Biochemist: What surface of the target does the binder cover?

Structural biologist: A patch of a bacterial pyridoxamine 5'-phosphate oxidase family protein, where a helix with exposed hydrophobic side chains meets strands and charged loops. Every structure and binding outcome here is computed, not measured.

Biochemist: The target sequence is: MDEELRKEIFNYFKQKNIIYLATSKEDKPAVRPVTLIYFEDEFFFATGGKDAKLDQIKANNNIEFCYSISHEKNSGYIRGFGIAAIIDDIATKQKIMDNIDFIKMFWTKADDPEYALLKIELKEIEYMKIGEMLAKRLEL

The starting binder, a minibinder of 85 residues, is: QKFDFDNPEEFAKFLKRLAKAIKKYGKDSEDGSEEDEEIAEELLDLAEEFDKDDDPDPNFYMDLVFNILADLDPETMKKVAKELN

A model of the two together, with the target as the first chain:
Amino acid sequence: MDEELRKEIFNYFKQKNIIYLATSKEDKPAVRPVTLIYFEDEFFFATGGKDAKLDQIKANNNIEFCYSISHEKNSGYIRGFGIAAIIDDIATKQKIMDNIDFIKMFWTKADDPEYALLKIELKEIEYMKIGEMLAKRLEL
Amino acid sequence: QKFDFDNPEEFAKFLKRLAKAIKKYGKDSEDGSEEDEEIAEELLDLAEEFDKDDDPDPNFYMDLVFNILADLDPETMKKVAKELN
């Protein structure tokens, strides 16, 4: 594993983290923006307790996301591939709520049924560095 | 503080409160005040669209809120989260 490449990629995840998350159910793809939470070297996102993406992930836990990056006139991207799992553990949900400011904007109690937390187990990354023409693959 | 995604009347009120807080604390930011002002205006426009929607899907609008907030200045975010919580 190229540690310098991994460090370069993961530095993006420490910044603003809107990603475009792809899910699927019954051969129907769906995509939408979510806020990626990078916390203690793990990846999460939160959504409403009745959100359609919960049913999609229960049916098929395979996910991909795309994270756009740019500088001046040049662009690149990070594609992440892995699985998502719904987190039922209240202690984990509380820890995220205590440490992630935007969670507290939407929910006040970790056991609120409208507060759903998901963990992404990221297995592979495809990285198109800004201004380059060839993507690189990294297994995690 | 409690957000109920199934209550349409509370969702529009939440968007307006959020926009007001962003404008309040965005003025204190050295680098982000213009972008924060634009974000607040987008939230107000979204609240107006939500009020005109005869059958709003709260989950669709919540996804739009997450997208709009993606560019909010981190210092403004901290202050807003403290006020709303």

Do the binder edits Phe5Leu and Asn85Phe improve recognition?

Structural biologist: No, predicted recognition worsens. Phe5 originally rests on target Phe106, and Asn85 on target Lys104. The mutant has no reliable placement, so neither edit can be singled out.

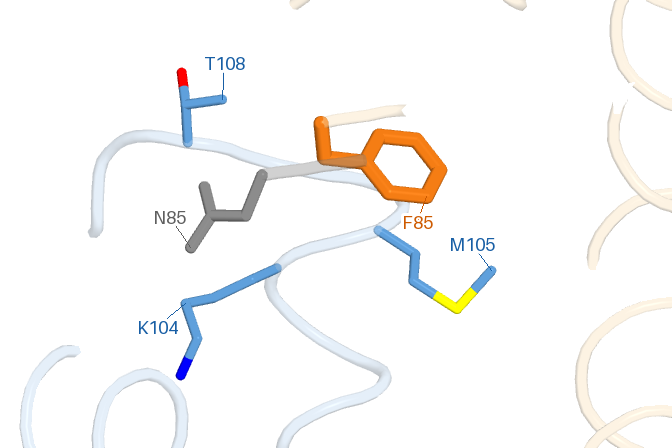
Asn85Phe near target Lys104, Met105 and Thr108, with the old side chain gray, the new one orange and target residues blue. Here and below, any dashes link polar atoms that lie close in one sampled model; some don't hold up in repeat predictions, and the text doesn't count them.

Biochemist: Can Ala70Val with Asn85Ala out-bind the starting design?

Structural biologist: No, they tie in the prediction. Valine extends position 70's reach from target Ile18 to Lys16 and Asn17, while Ala85 lets go of target Lys104. A gain and a loss may cancel.

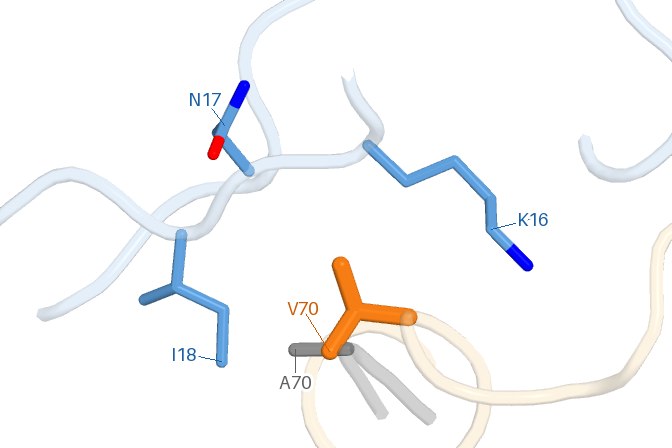
Ala70Val beside target Lys16, Asn17 and Ile18.

Biochemist: Which binds more strongly, Lys2Ile with Asn85Trp or the starting design?

Structural biologist: The starting design, as modelled. Its Lys2 grazes target Thr108 and Asp112, and its Asn85 meets target Lys104. The mutant's placement is uncertain; large hydrophobic groups may suit these polar neighbours poorly.

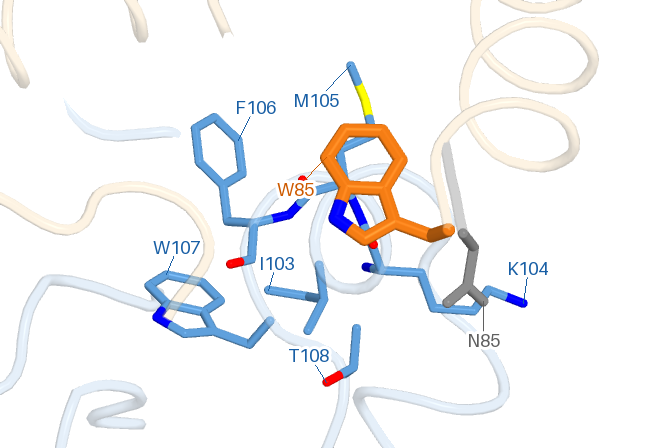
Asn85Trp, laid onto the earlier design's pose, near target Lys104, Met105 and Trp107.

Biochemist: Do Asp6Tyr and Phe66Gln improve recognition?

Structural biologist: Yes, predicted recognition improves, and both carry forward. Position 6 trades a salt bridge with target Lys50 for packing against Lys50 and Glu114. Gln66, in the binder's third helix, keeps phenylalanine's contacts with target Phe102 and Phe106 and adds a hydrogen bond to Thr35. An amide plausibly suits this partly polar site, though either edit could be responsible. Binder Phe3, Phe14 and Leu18 lose some packing.

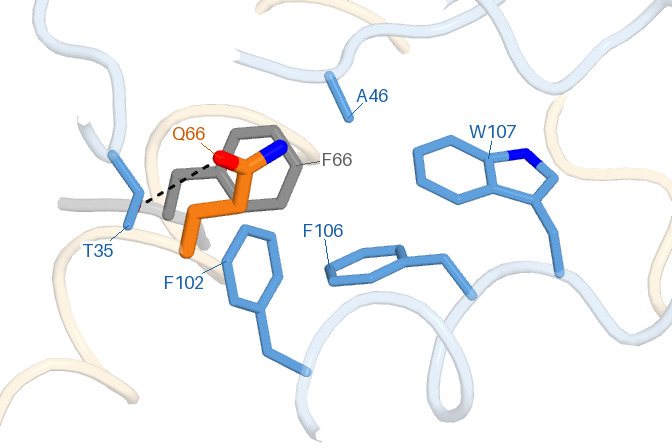
Phe66Gln among target Thr35, Phe102 and Phe106.

Biochemist: Can Tyr6Asn with Asn59Gly out-bind the best design so far?

Structural biologist: No, a tie is predicted. Asn6 hydrogen-bonds to target Glu114 in place of tyrosine's packing, and Gly59 only brushes target Asp51, which Asn59 lies against. The tyrosine ring seems dispensable.

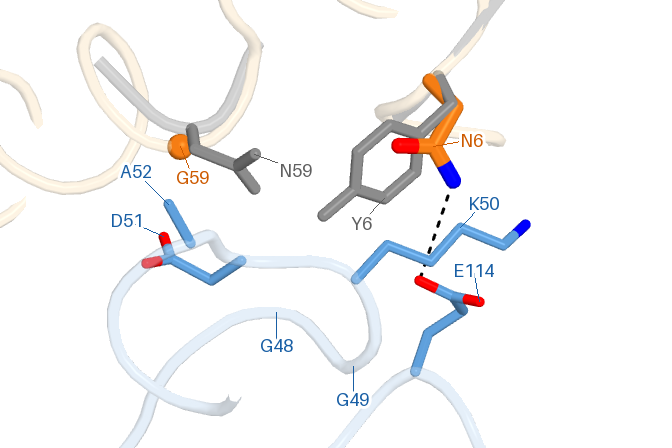
Tyr6Asn and Asn59Gly near target Lys50, Asp51 and Glu114.

Biochemist: How does Asp71Asn rank against the best design so far?

Structural biologist: They look equivalent in the models. Asp71 touches target Lys16, whereas the neutral amide has no lasting partner, suggesting this contact contributes little.

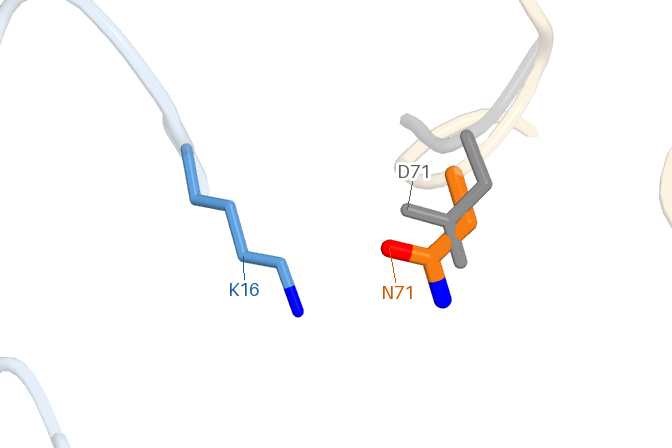
Asp71Asn beside target Lys16.

Biochemist: Do Met62Val and Asp63Tyr improve recognition?

Structural biologist: No, predicted recognition is far worse, with no dependable binding position. Met62 lightly touches target Gly48, Phe106 and Trp107. Asp63 forms a salt bridge with target Lys53, despite the like charge of target Asp51 nearby. Losing that bridge may hurt, as may putting a beta-branched valine in the helix.

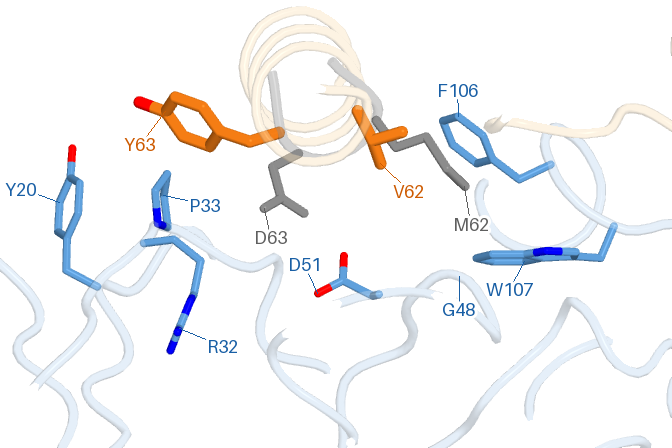
Asp63Tyr and Met62Val near target Arg32, Asp51, Phe106 and Trp107.

Biochemist: Can Asn59Lys with Lys78His out-bind the best design so far?

Structural biologist: No, it is predicted to fall short. His78 hydrogen-bonds to target Asp101, which lysine only grazes, but Lys59 loses target Asp51 despite their opposite charges. Binder Phe60 gains contacts while Gln66 and Met77 lose target Phe106 and Phe102 respectively, suggesting a shift away from the hydrophobic patch.

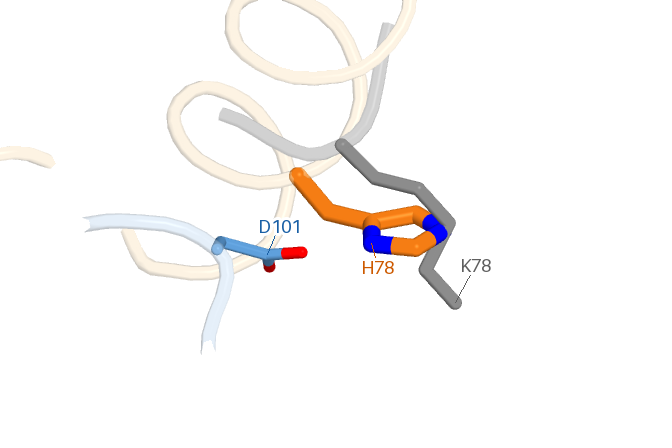
Lys78His beside target Asp101.

Biochemist: Which binds more strongly, Met62Gln with Leu72Tyr or the best design so far?

Structural biologist: The prediction favors the best design so far. Gln62 packs more closely than methionine on target Phe106 and Trp107 and hydrogen-bonds to Gly48's backbone. However, Tyr72 loses leucine's slight contact with target Met105, and binder Ala70 leaves target Ile18. Those losses may outweigh the new bond.

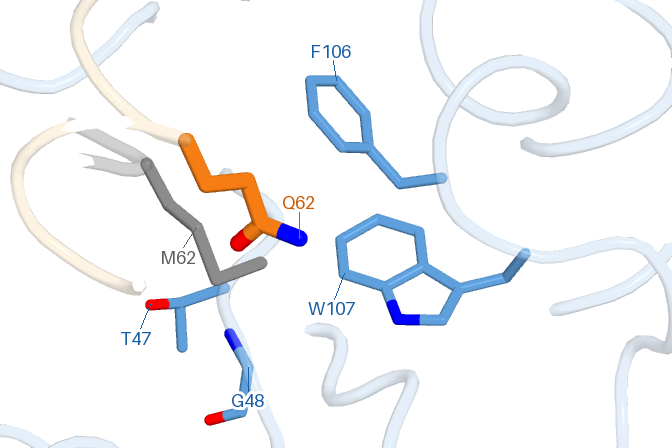
Met62Gln near target Gly48, Phe106 and Trp107.

Biochemist: Do Ala81Asn and Asn85His improve recognition?

Structural biologist: No, predicted recognition is unaffected. Asn81 keeps alanine's contact with target Met105 and hydrogen-bonds to Asp101's backbone. His85 swaps glancing contacts for a bond to target Met105's backbone. Such bonds may merely replace those made with water.

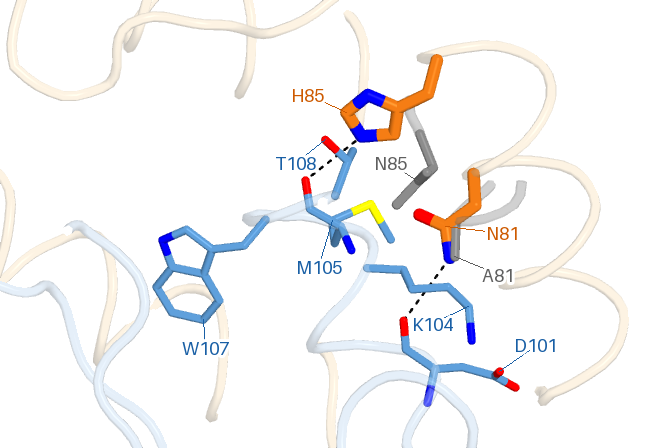
Ala81Asn and Asn85His near target Asp101, Lys104 and Met105.

Biochemist: Can Gln66Arg out-bind the best design so far?

Structural biologist: No, it falls far short in the prediction and has no credible placement. Glutamine bonds to target Thr35 while lying against Phe102 and Phe106. Arginine is probably too long there, and its charge would be costly to bury.

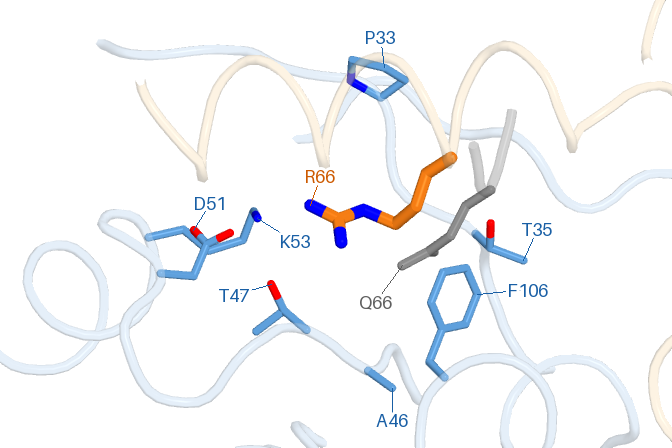
Gln66Arg near target Thr35, Lys53 and Phe106.

Biochemist: How does Asp71Arg with Asn85Gln rank against the best design so far?

Structural biologist: Their predicted binding is about equal. Position 71 still touches target Lys16 after the charge reversal, again suggesting charge matters little there. Gln85 leans on target Lys104, which asparagine only skims.

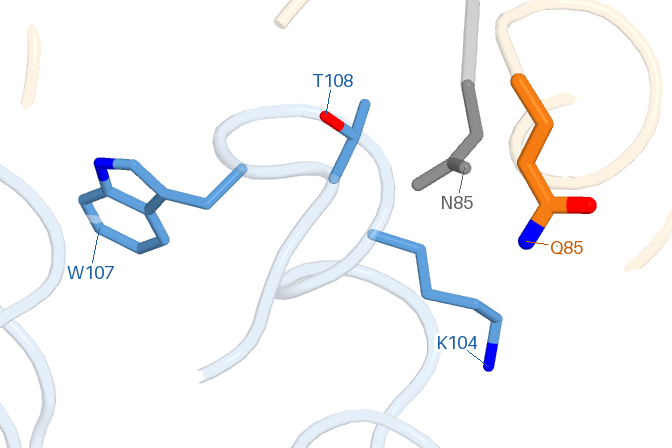
Asn85Gln near target Lys104, Trp107 and Thr108.

Biochemist: Does Phe14Leu improve recognition?

Structural biologist: No, predicted recognition worsens. Phe14, in the binder's first helix, reaches target Phe106, and the smaller leucine makes no steady target contact. Aromatic packing seems useful here, and binder Leu18 regaining target Met105 does not compensate.

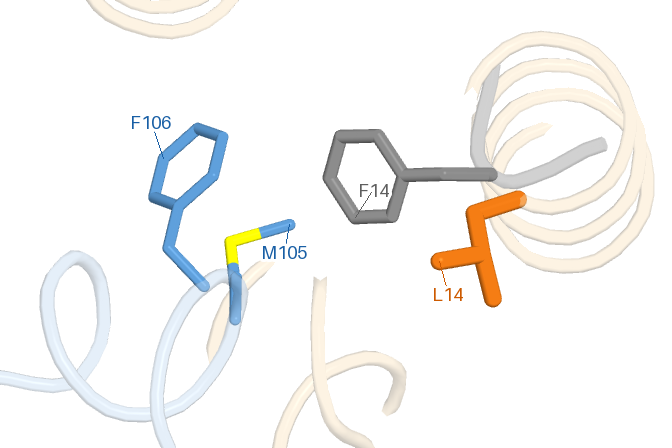
Phe14Leu near target Met105 and Phe106.

Biochemist: Can Ala70Leu with Met77Phe out-bind the best design so far?

Structural biologist: No, the models place it lower. Leu70 keeps target Ile18 and adds Lys16 and Thr35, with a backbone hydrogen bond to Lys16. Phe77 retains methionine's partners, target Asp101, Phe102 and Met105. The contacts don't explain the drop, though crowding is possible.

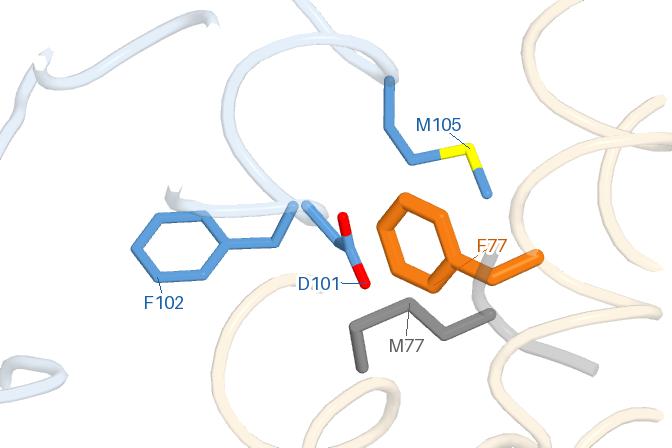
Met77Phe beside target Asp101, Phe102 and Met105.

Biochemist: Which binds more strongly, Leu69Phe with Asp71Gln or the best design so far?

Structural biologist: The best design so far is expected to. Phe69 presses on target Phe102 and Met105, where leucine only grazes Met105. Gln71 reaches target Ile18 and makes a backbone hydrogen bond to Lys16. Yet binder Ala70 loses target Ile18, and binder Met77 and Val80 lose target Met105, so the new contacts may displace useful ones.

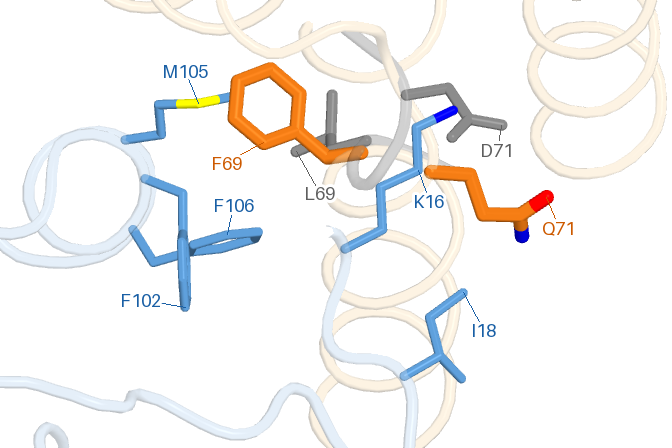
Leu69Phe and Asp71Gln near target Lys16, Ile18, Phe102 and Met105.

Biochemist: Does Ala70Ile improve recognition?

Structural biologist: Yes, predicted recognition improves, and this edit is kept. Alanine touches only target Ile18; isoleucine also covers Lys16 and Asn17, and binder Asn67 gains a hydrogen bond to target Thr35. The branched hydrophobic side chain probably fills space that alanine leaves open.

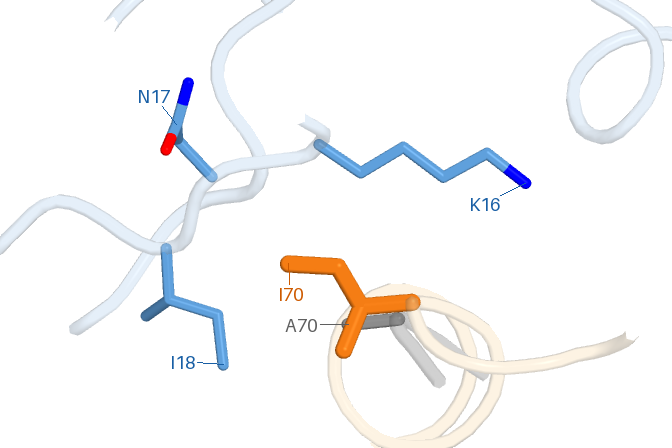
Ala70Ile beside target Lys16, Asn17 and Ile18.

Biochemist: Can Ile70Val with Met77Ala out-bind that new best design?

Structural biologist: Yes, it is predicted to, and both edits stay. Val70 keeps target Lys16 and Ile18 but drops Asn17. Ala77 keeps target Asp101 and gives up Phe102 and Met105, while binder Leu84 now meets target Met105. Less bulk may let the helices seat better, though the edits' effects cannot be separated.

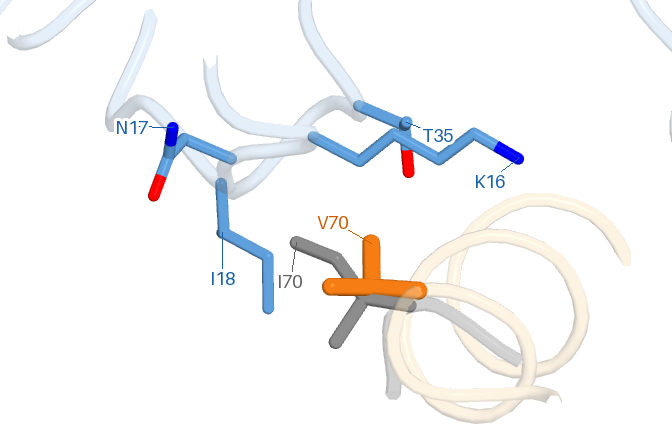
Ile70Val near target Lys16, Asn17, Ile18 and Thr35.

Biochemist: Which binds more strongly, Val65Thr with Leu84Phe or the best design so far?

Structural biologist: The mutant appears stronger in the prediction, so both edits are kept. Thr65, similar in shape to valine, still touches target Phe106, and Phe84 still meets target Met105. Unchanged partners leave the gain unexplained, although an aromatic ring can pack well against methionine's sulfur.

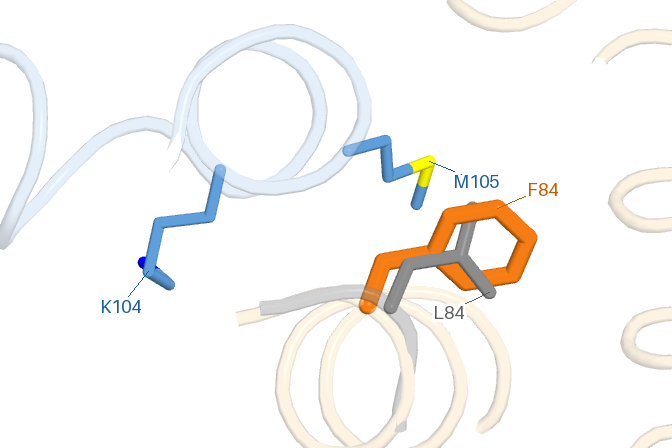
Leu84Phe beside target Lys104 and Met105.

Biochemist: Which design is best overall?

Structural biologist: That last mutant, carrying Asp6Tyr, Val65Thr, Phe66Gln, Ala70Val, Met77Ala and Leu84Phe. It is predicted to bind far better than the start, with a confidently modelled interface.

Its sequence is: QKFDFYNPEEFAKFLKRLAKAIKKYGKDSEDGSEEDEEIAEELLDLAEEFDKDDDPDPNFYMDLTQNILVDLDPETAKKVAKEFN

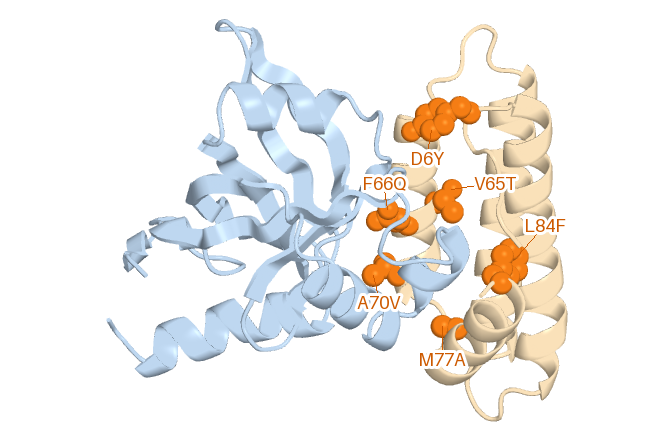
The final complex, with the target pale blue, the binder pale orange and side chains that differ from the start as orange spheres.

Biochemist: So what does this target want from a binder?

Structural biologist: The predictions favor largely hydrophobic cover for target Phe102, Met105 and Phe106. Binder Phe5, Phe14, Met62 and Thr65 meet Phe106, while Phe14, Leu18, Leu69, Val80, Ala81 and Phe84 surround Met105. They also favor neutral amides at binder positions 66 and 67 to hydrogen-bond with target Thr35, and a beta-branched hydrophobic residue at 70 against target Ile18. The best design has a small residue at 77 and retains Asp63's salt bridge to target Lys53, though neither is tested alone. Binder position 71 tolerates varied charge, and 85 accepts several polar side chains.

The clearest things to avoid, by these predictions, are arginine at binder position 66 and shrinking Phe14 to leucine. Phenylalanine or tryptophan at 85, and new aromatic rings at 63, 69, 72 or 77, are also suspect, but each comes with a second edit that could account for the loss.